Reading a binder interface: holo-[acyl-carrier-protein] synthase and a 78-residue helical protein

The target is holo-[acyl-carrier-protein] synthase from Actinomycetes, an enzyme that loads acyl carrier proteins with their phosphopantetheine arm. Everything said here about structure and binding comes from computation, not from measurement.

Target sequence: MAIVGVGVDLVVVSRFTATLERTPALATRLFTDREQAGSPSSVAGRFAAKEAIAKALGAPGDLAWTDAEVHKTDVGQPWFHVTGTVAARARALGVERFHLSISHDGDFVTAMVVAEGSSPSHDLPSPYESPSDLPNEFDWGTQ

Starting binder sequence: MTLDEKVERLFELAGKANAQEMASVLAELGAGGEPDKLRERSRRVIEKVAERHPLSSEELEELKRLFSEAVEELIEDQ

Backbone model:
Amino acid sequence: MAIVGVGVDLVVVSRFTATLERTPALATRLFTDREQAGSPSSVAGRFAAKEAIAKALGAPGDLAWTDAEVHKTDVGQPWFHVTGTVAARARALGVERFHLSISHDGDFVTAMVVAEGSSPSHDLPSPYESPSDLPNEFDWGTQ
Amino acid sequence: MTLDEKVERLFELAGKANAQEMASVLAELGAGGEPDKLRERSRRVIEKVAERHPLSSEELEELKRLFSEAVEELIEDQ
Repeated sequence: MAIVGVGVDLVVVSRFTATLERTPALATRLFTDREQAGSPSSVAGRFAAKEAIAKALGAPGDLAWTDAEVHKTDVGQPWFHVTGTVAARARALGVERFHLSISHDGDFVTAMVVAEGSSPSHDLPSPYESPSDLPNEFDWGTQ
Repeated sequence: MTLDEKVERLFELAGKANAQEMASVLAELGAGGEPDKLRERSRRVIEKVAERHPLSSEELEELKRLFSEAVEELIEDQ
């Protein structure tokens, strides 16, 4: 397993919220009905996550926003349900797993995505062929 | 026309695939993205629509106007 890509995004919650309030048509394009639920900060965080996953996949520009749907586990840990254009891009790049973290502070929210998988067939050999060369796990605390 | 009415009309004119790229530009402007870069990206998106989507000359000019107006309104709100 190798890191295929990383993406990070920062969103100004108050500005994004005002934009969505002025343009419900835009919100419908960006989010599923489920994703529009909750606080303005949560909705902004889901957008940050969608931007971060697009960056992790090389920012191809043609990904459908709702094809990376942001969900939570019972303990509040965010994860992606990936379909359609996003799944196709992930498959083309050899991505097998996404890791997602979302952090809120004041009027800001940030999201980080790591895309993990195998390299394309013509890539250079990975320098990390053994798990013993890397930490076995990270503590991805939930806030 | 309100910003929302402009955006609705844009998505009607552009069709599904082109609307995704337009939505991306507008959303990034709302999220705090860099205006000059997003203004330039909006021009490239318009060029793609003109090449690929069968719009009349009148519809294409309407799309260019509405998209430019929506972009500038979101920049001005910053």

The starting binder is modelled as a bundle of four helices. Helix 1 lies along the target's Arg22 to Ala25, with Phe11 reaching Leu26 and Arg29. Helix 2 runs past Ala64 and Trp65, and its Ala27 and Ala31 fit closely against Leu30, Phe47 and Val11. At the end of helix 4, Glu73 and Asp77 form salt bridges with the target's Arg22. One binder residue looks out of place: Glu28 sits close to the target's Glu51, another acid. Each variant below is compared with the running best, which is the starting design until something replaces it.

What happens if helix 1 takes L3A while helix 2 takes A23T and L29Q?

Result: The variant is much less likely to bind, by the model. Leu3 rests against the target's Arg22 and Thr23, and Ala3 keeps neither contact. Nearby, Asp4 and Val7 lose contacts too. Thr23 trades Arg29 for Leu30 and Trp65, and Gln29 gains Arg15. The shorter Ala3 side chain probably weakens helix 1's hold, though the three mutations are not separated. The running best stays.

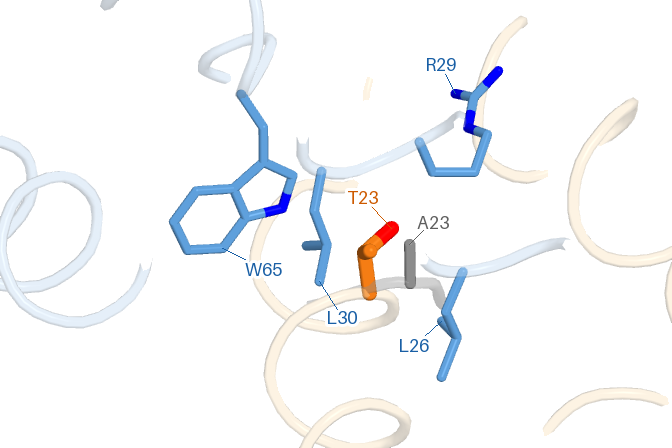
The A23T mutation in close-up, with the old side chain gray, the new one orange, and the target's Leu26, Arg29, Leu30 and Trp65 blue. Here and below, any dashes link polar atoms that lie close in one sampled model; the text counts only contacts that most of the models share.

Can helix 1 carry L3W and D4L, with D77N in helix 4?

Result: By the model, this is much less likely to bind than the running best, which is kept. Before the change, Leu3 touches Arg22 and Thr23, Asp4 touches Thr23 and Pro24 and hydrogen-bonds to the backbone of Ala25, and Asp77 pairs with Arg22. The variant has no dependable predicted placement, so its contacts cannot say which mutation matters.

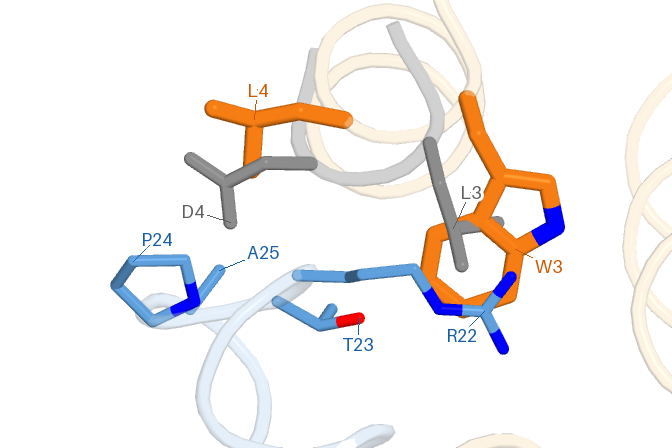
The D4L and L3W mutations beside the target's Arg22, Thr23, Pro24 and Ala25.

What do D4W and E8I in helix 1 do when combined with E28N in helix 2?

Result: The model rates the variant much less likely to bind, and the running best is unchanged. Asp4 gives up a polar side chain that hydrogen-bonds to Ala25's backbone, Glu8 comes only near Ala25, and Glu28 lies against Glu51. Again the predicted placement is too uncertain to interpret, so the cause stays open.

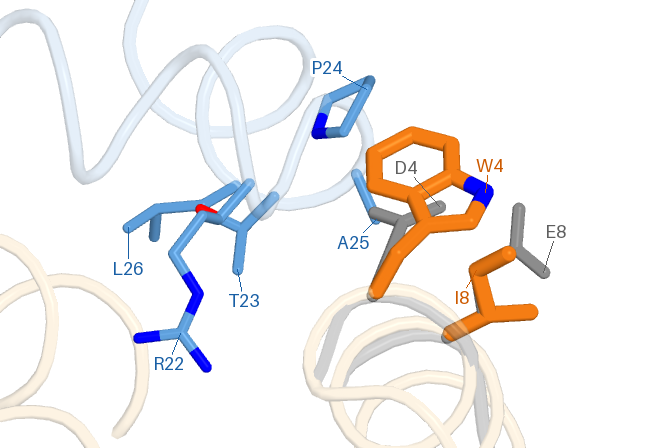
The D4W and E8I mutations, laid onto the earlier design's pose, with the target's Arg22, Thr23, Pro24, Ala25 and Leu26.

How does the design respond to L29E in helix 2, E73F in helix 4 and Q78S at the chain's end?

Result: Much less likely to bind, by the model, so none of the three is carried forward. In the running best, Glu73 has a salt bridge with the target's Arg22 and Gln78 lies against Arg15, while Leu29 only approaches Arg15. Phenylalanine has no charge to offer Arg22, which may contribute, but the variant's own placement is not reliable.

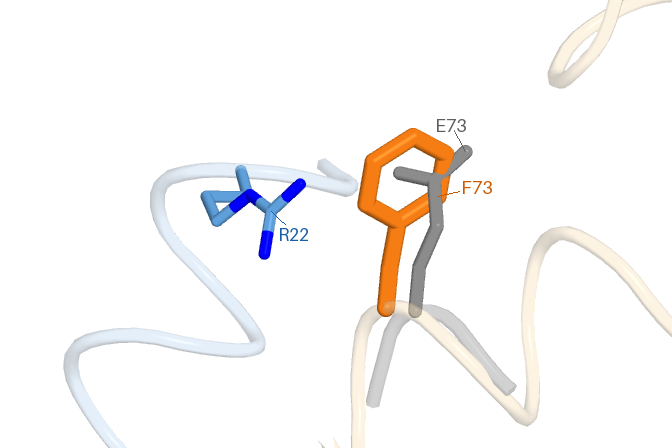
The E73F mutation, laid onto the earlier design's pose, with the target's Arg22.

Would an aromatic ring at position 28, through E28Y, work alongside D77N?

Result: The variant is much less likely to bind, by the model, and the running best stands. Tyr28 still lies against the target's Glu51, now without a like charge. Asn77 still touches Arg22 but, being neutral, cannot keep Asp77's salt bridge. These contacts alone do not explain so large a drop.

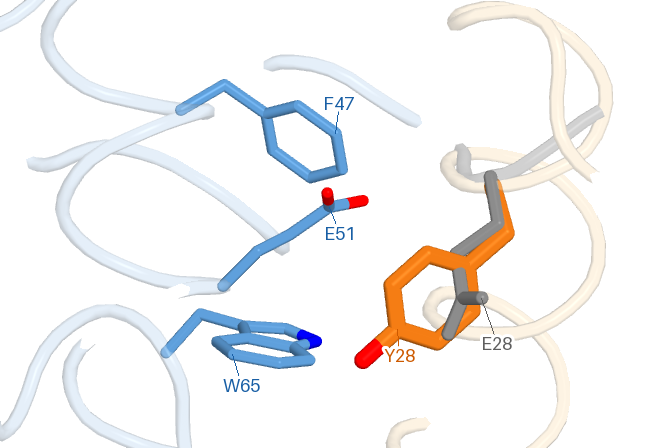
The E28Y mutation beside the target's Phe47, Glu51 and Trp65.

What if three buried positions change at once: V7L in helix 1, A23M in helix 2 and L74F in helix 4?

Result: This too is much less likely to bind, by the model, and is dropped. Leu7 moves from Ala25 to Thr23, Met23 stays against Arg29, and Phe74 keeps Thr19 while adding Thr23 and Leu26. Elsewhere, Leu3 loses Arg22 and Leu26 loses its contact with the target's own Leu26. Contacts are gained as well as lost, so they do not account for the result.

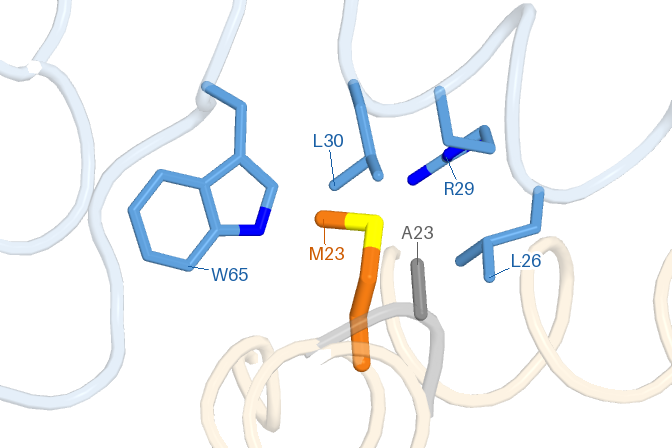
The A23M mutation beside the target's Leu26, Arg29, Leu30 and Trp65.

What follows from L3S in helix 1, Q20Y in helix 2 and G32D in the loop after it?

Result: The model makes the variant much less likely to bind, and the running best remains. Leu3's greasy contact with Arg22 and Thr23 is replaced by a small polar side chain, Gln20 had rested on Ala64, and Gly32 had only been near Arg15. With no trustworthy placement for the variant, the contacts cannot divide the blame.

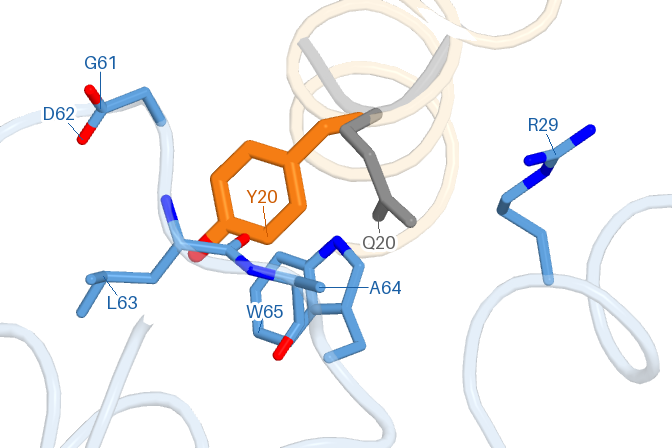
The Q20Y mutation, laid onto the earlier design's pose, with the target's Arg29, Gly61, Asp62, Leu63, Ala64 and Trp65.

How does helix 2 fare when two acids are replaced, by E21Q and E28R?

Result: The variant is more likely to bind, by the model, and both mutations are carried forward. Glu28 had faced the target's Glu51, like charge against like. Arg28 instead forms salt bridges with Asp9 and Glu51 and hydrogen-bonds to Leu10's backbone. Gln21 gains a hydrogen bond to Gly61's backbone. Swapping a negative charge for a positive one beside two acids is a likely reason, though E21Q may share the credit.

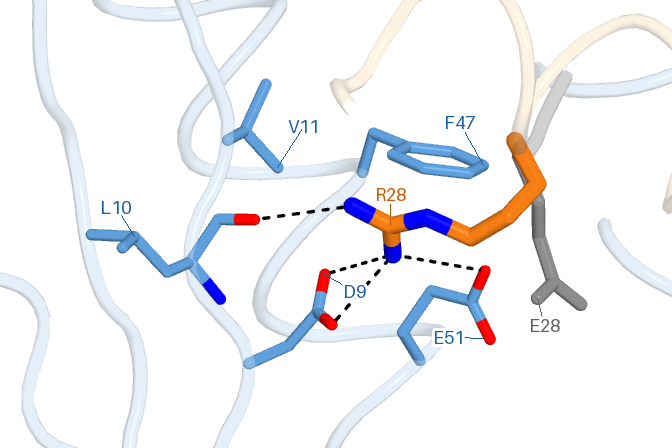
The E28R mutation beside the target's Asp9, Leu10, Val11, Phe47 and Glu51.

What if position 28 goes back, through R28E, while helix 3 takes K37A and K48R?

Result: Less likely to bind than the running best, by the model, so Arg28 stays. Its salt bridges with Asp9 and Glu51 vanish, and Glu28 again sits near Glu51. Positions 37 and 48 have no lasting target contact before or after. The lost charge pairing may well contribute, but the mutations came together.

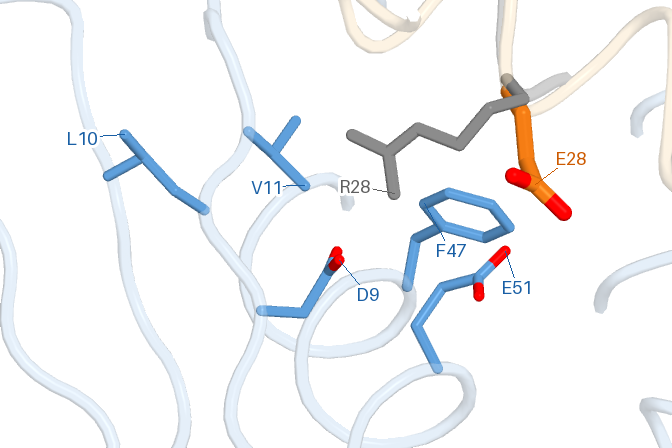
The R28E mutation beside the target's Asp9, Leu10, Val11, Phe47 and Glu51.

Can F11L in helix 1 and E73Y in helix 4 be tolerated together?

Result: By the model, the pair is much less likely to bind, and neither mutation is kept. Phe11 touches Leu26 and Arg29; the smaller Leu11 keeps Arg29 but exchanges Leu26 for Ala25. Tyr73 only comes near Arg22, where Glu73 had a salt bridge. Losing that charge pair is a plausible part of the cause, not a proven one.

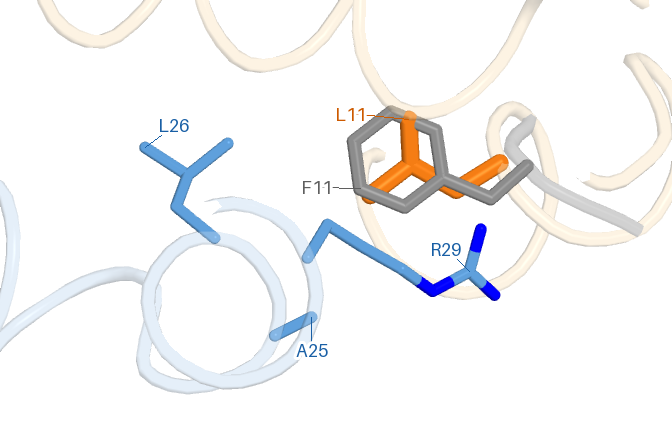
The F11L mutation beside the target's Ala25, Leu26 and Arg29.

What do S24G and G30A, both in helix 2, do in company with R43K in helix 3?

Result: The variant is more likely to bind, by the model, and becomes the running best with all three mutations. Ala30 keeps the backbone hydrogen bonds to Arg15 and Phe16, and its added methyl group touches Phe16 and Thr19. Gly24 gives up Ser24's contact with Trp65, and position 43 touches nothing lasting either way. The extra contact from Ala30 is a reasonable explanation, but the trio is not untangled.

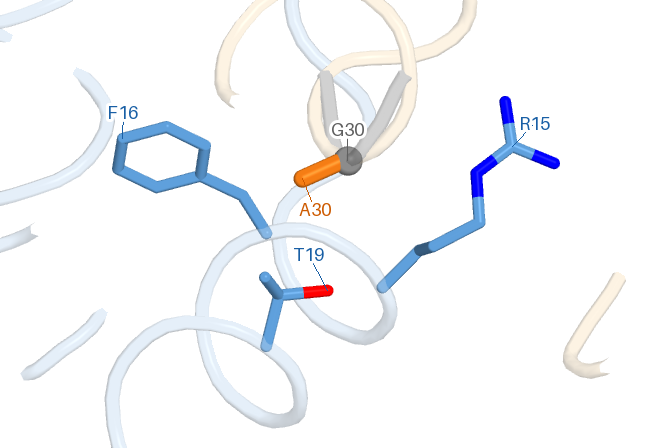
The G30A mutation beside the target's Arg15, Phe16 and Thr19.

Is there room for a charged side chain at position 24, with G24E, when G32S is added in the loop?

Result: Much less likely to bind, by the model; Gly24 and Gly32 stay. Glu24 touches Trp65 but brings a negative charge close to the target's Glu51. Gln20 meanwhile loses its contact and hydrogen bonds with Trp65. Repulsion between the two acids probably plays a part, while Ser32 only comes near Leu10.

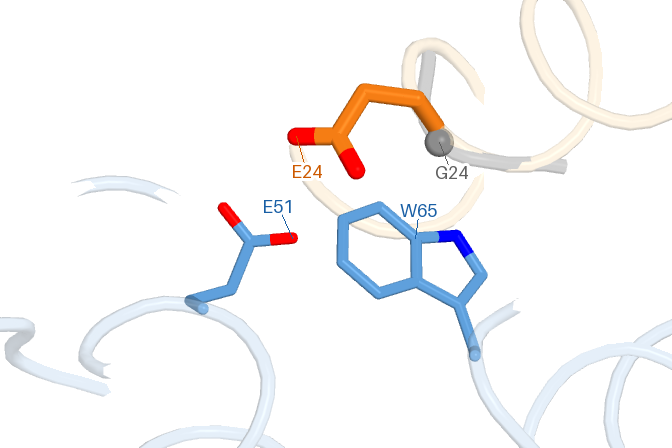
The G24E mutation beside the target's Glu51 and Trp65.

What if helix 2 is given Q20N and R28E together?

Result: The variant is about as likely to bind as the running best, by the model, and is not adopted. Asn20 keeps its backbone hydrogen bond to Trp65 but loses Ala64 and the side-chain hydrogen bond. Glu28 loses Arg28's salt bridges and returns to Glu51's side. Binder Arg41 newly touches the target's Gln143, which might offset the losses. Arg28's advantage therefore looks dependent on its surroundings.

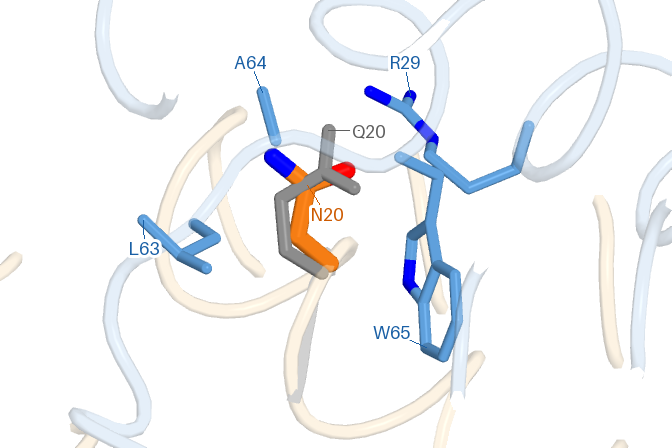
The Q20N mutation beside the target's Arg29, Leu63, Ala64 and Trp65.

How does the design take L3V in helix 1 with R28M in helix 2?

Result: The model finds it much less likely to bind, and the running best holds. Val3 keeps Thr23 but loses Arg22. Met28 still touches Glu51 but, uncharged, forms no salt bridge. Glu73's salt bridge with Arg22 disappears as well. Losing Arg28 cannot be the whole story, since Glu28 has just appeared in a variant rated level.

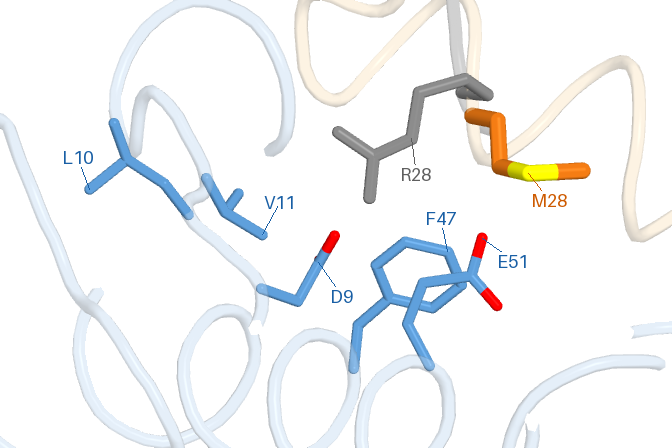
The R28M mutation beside the target's Asp9, Leu10, Val11, Phe47 and Glu51.

What happens when two acids become alanine, through E47A in helix 3 and D77A in helix 4?

Result: There is little to choose between them: the variant is about as likely to bind, by the model, and the running best is retained. Ala77 loses the salt bridge with Arg22 and only comes near it, while position 47 has no lasting target contact. Glu73 also pairs with Arg22 in the running best, which may make Asp77 less critical.

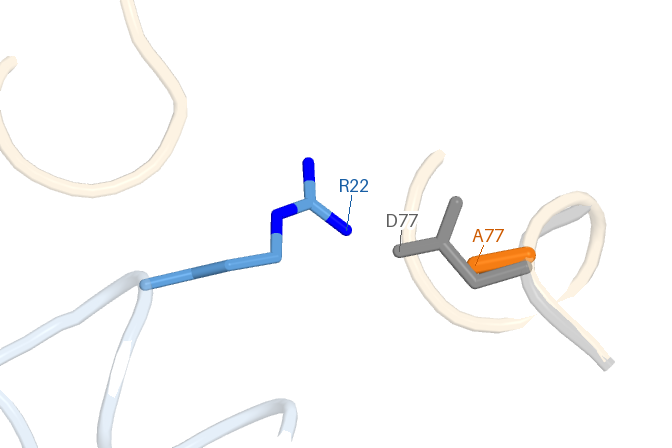
The D77A mutation beside the target's Arg22.

Can helix 2 accept Q21S, A23W and L26Y together?

Result: Much less likely to bind, by the model, so all three are left out. Gln21 hydrogen-bonds to Gly61's backbone, Ala23 touches Arg29, and the binder's Leu26 meets the target's Leu26. Two much larger aromatic side chains may not fit in so close an interface, but no reliable placement exists to confirm it.

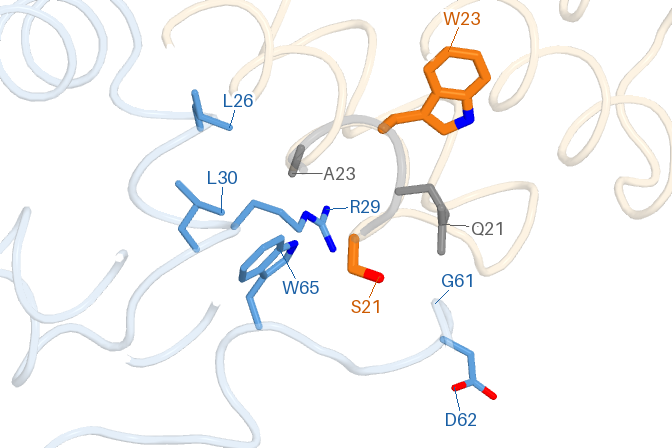
The A23W and Q21S mutations, laid onto the earlier design's pose, with the target's Leu26, Arg29, Leu30, Gly61, Asp62 and Trp65.

The overall best is the starting design with E21Q, S24G, E28R, G30A and R43K, and the model rates it much more likely to bind than the start.

Final binder sequence: MTLDEKVERLFELAGKANAQQMAGVLARLAAGGEPDKLRERSKRVIEKVAERHPLSSEELEELKRLFSEAVEELIEDQ

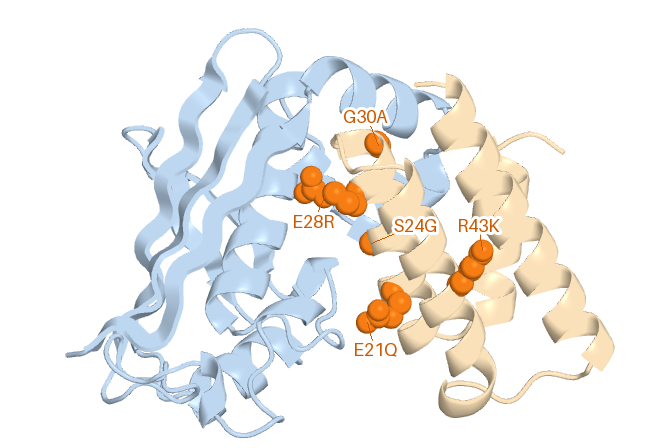
The whole final complex, with the target pale blue, the binder pale orange, and the side chains that differ from the start as orange spheres.

What does this target want from a binder? On helix 1, the predictions favor keeping Leu3, Asp4, Val7 and Phe11: greasy side chains along Arg22 to Arg29, and one acid that hydrogen-bonds to Ala25's backbone. Every variant that changes any of them is rated much worse, although always with other mutations alongside.

Helix 2 appears to want small residues where it runs close to the target. Ala23 does better than the variants carrying threonine, methionine or tryptophan there, and alanine at 30 arrives with an improvement. Ala27 and Ala31 fit the same pattern but are untested. Glycine at 24 is in the best design, and glutamate there, near Glu51, is best avoided. At 20, asparagine appears in a variant rated level, tyrosine in one rated much worse. Gln21 offers a useful hydrogen bond to Gly61.

Position 28 faces Asp9 and Glu51, so a positive side chain makes chemical sense, and Arg28 arrives with a gain. The support is mixed, since glutamate is rated worse in one combination and level in another. Tyrosine, asparagine and methionine appear only in much weaker variants.

On helix 4, the predictions favor an acid at 73 to pair with Arg22; the aromatic replacements both come in much weaker variants. Asp77 seems more dispensable, since alanine there is rated level, although asparagine appears in two poor combinations. Most of these mutations were never tried alone, so testing them singly would be the natural way to sharpen the lessons.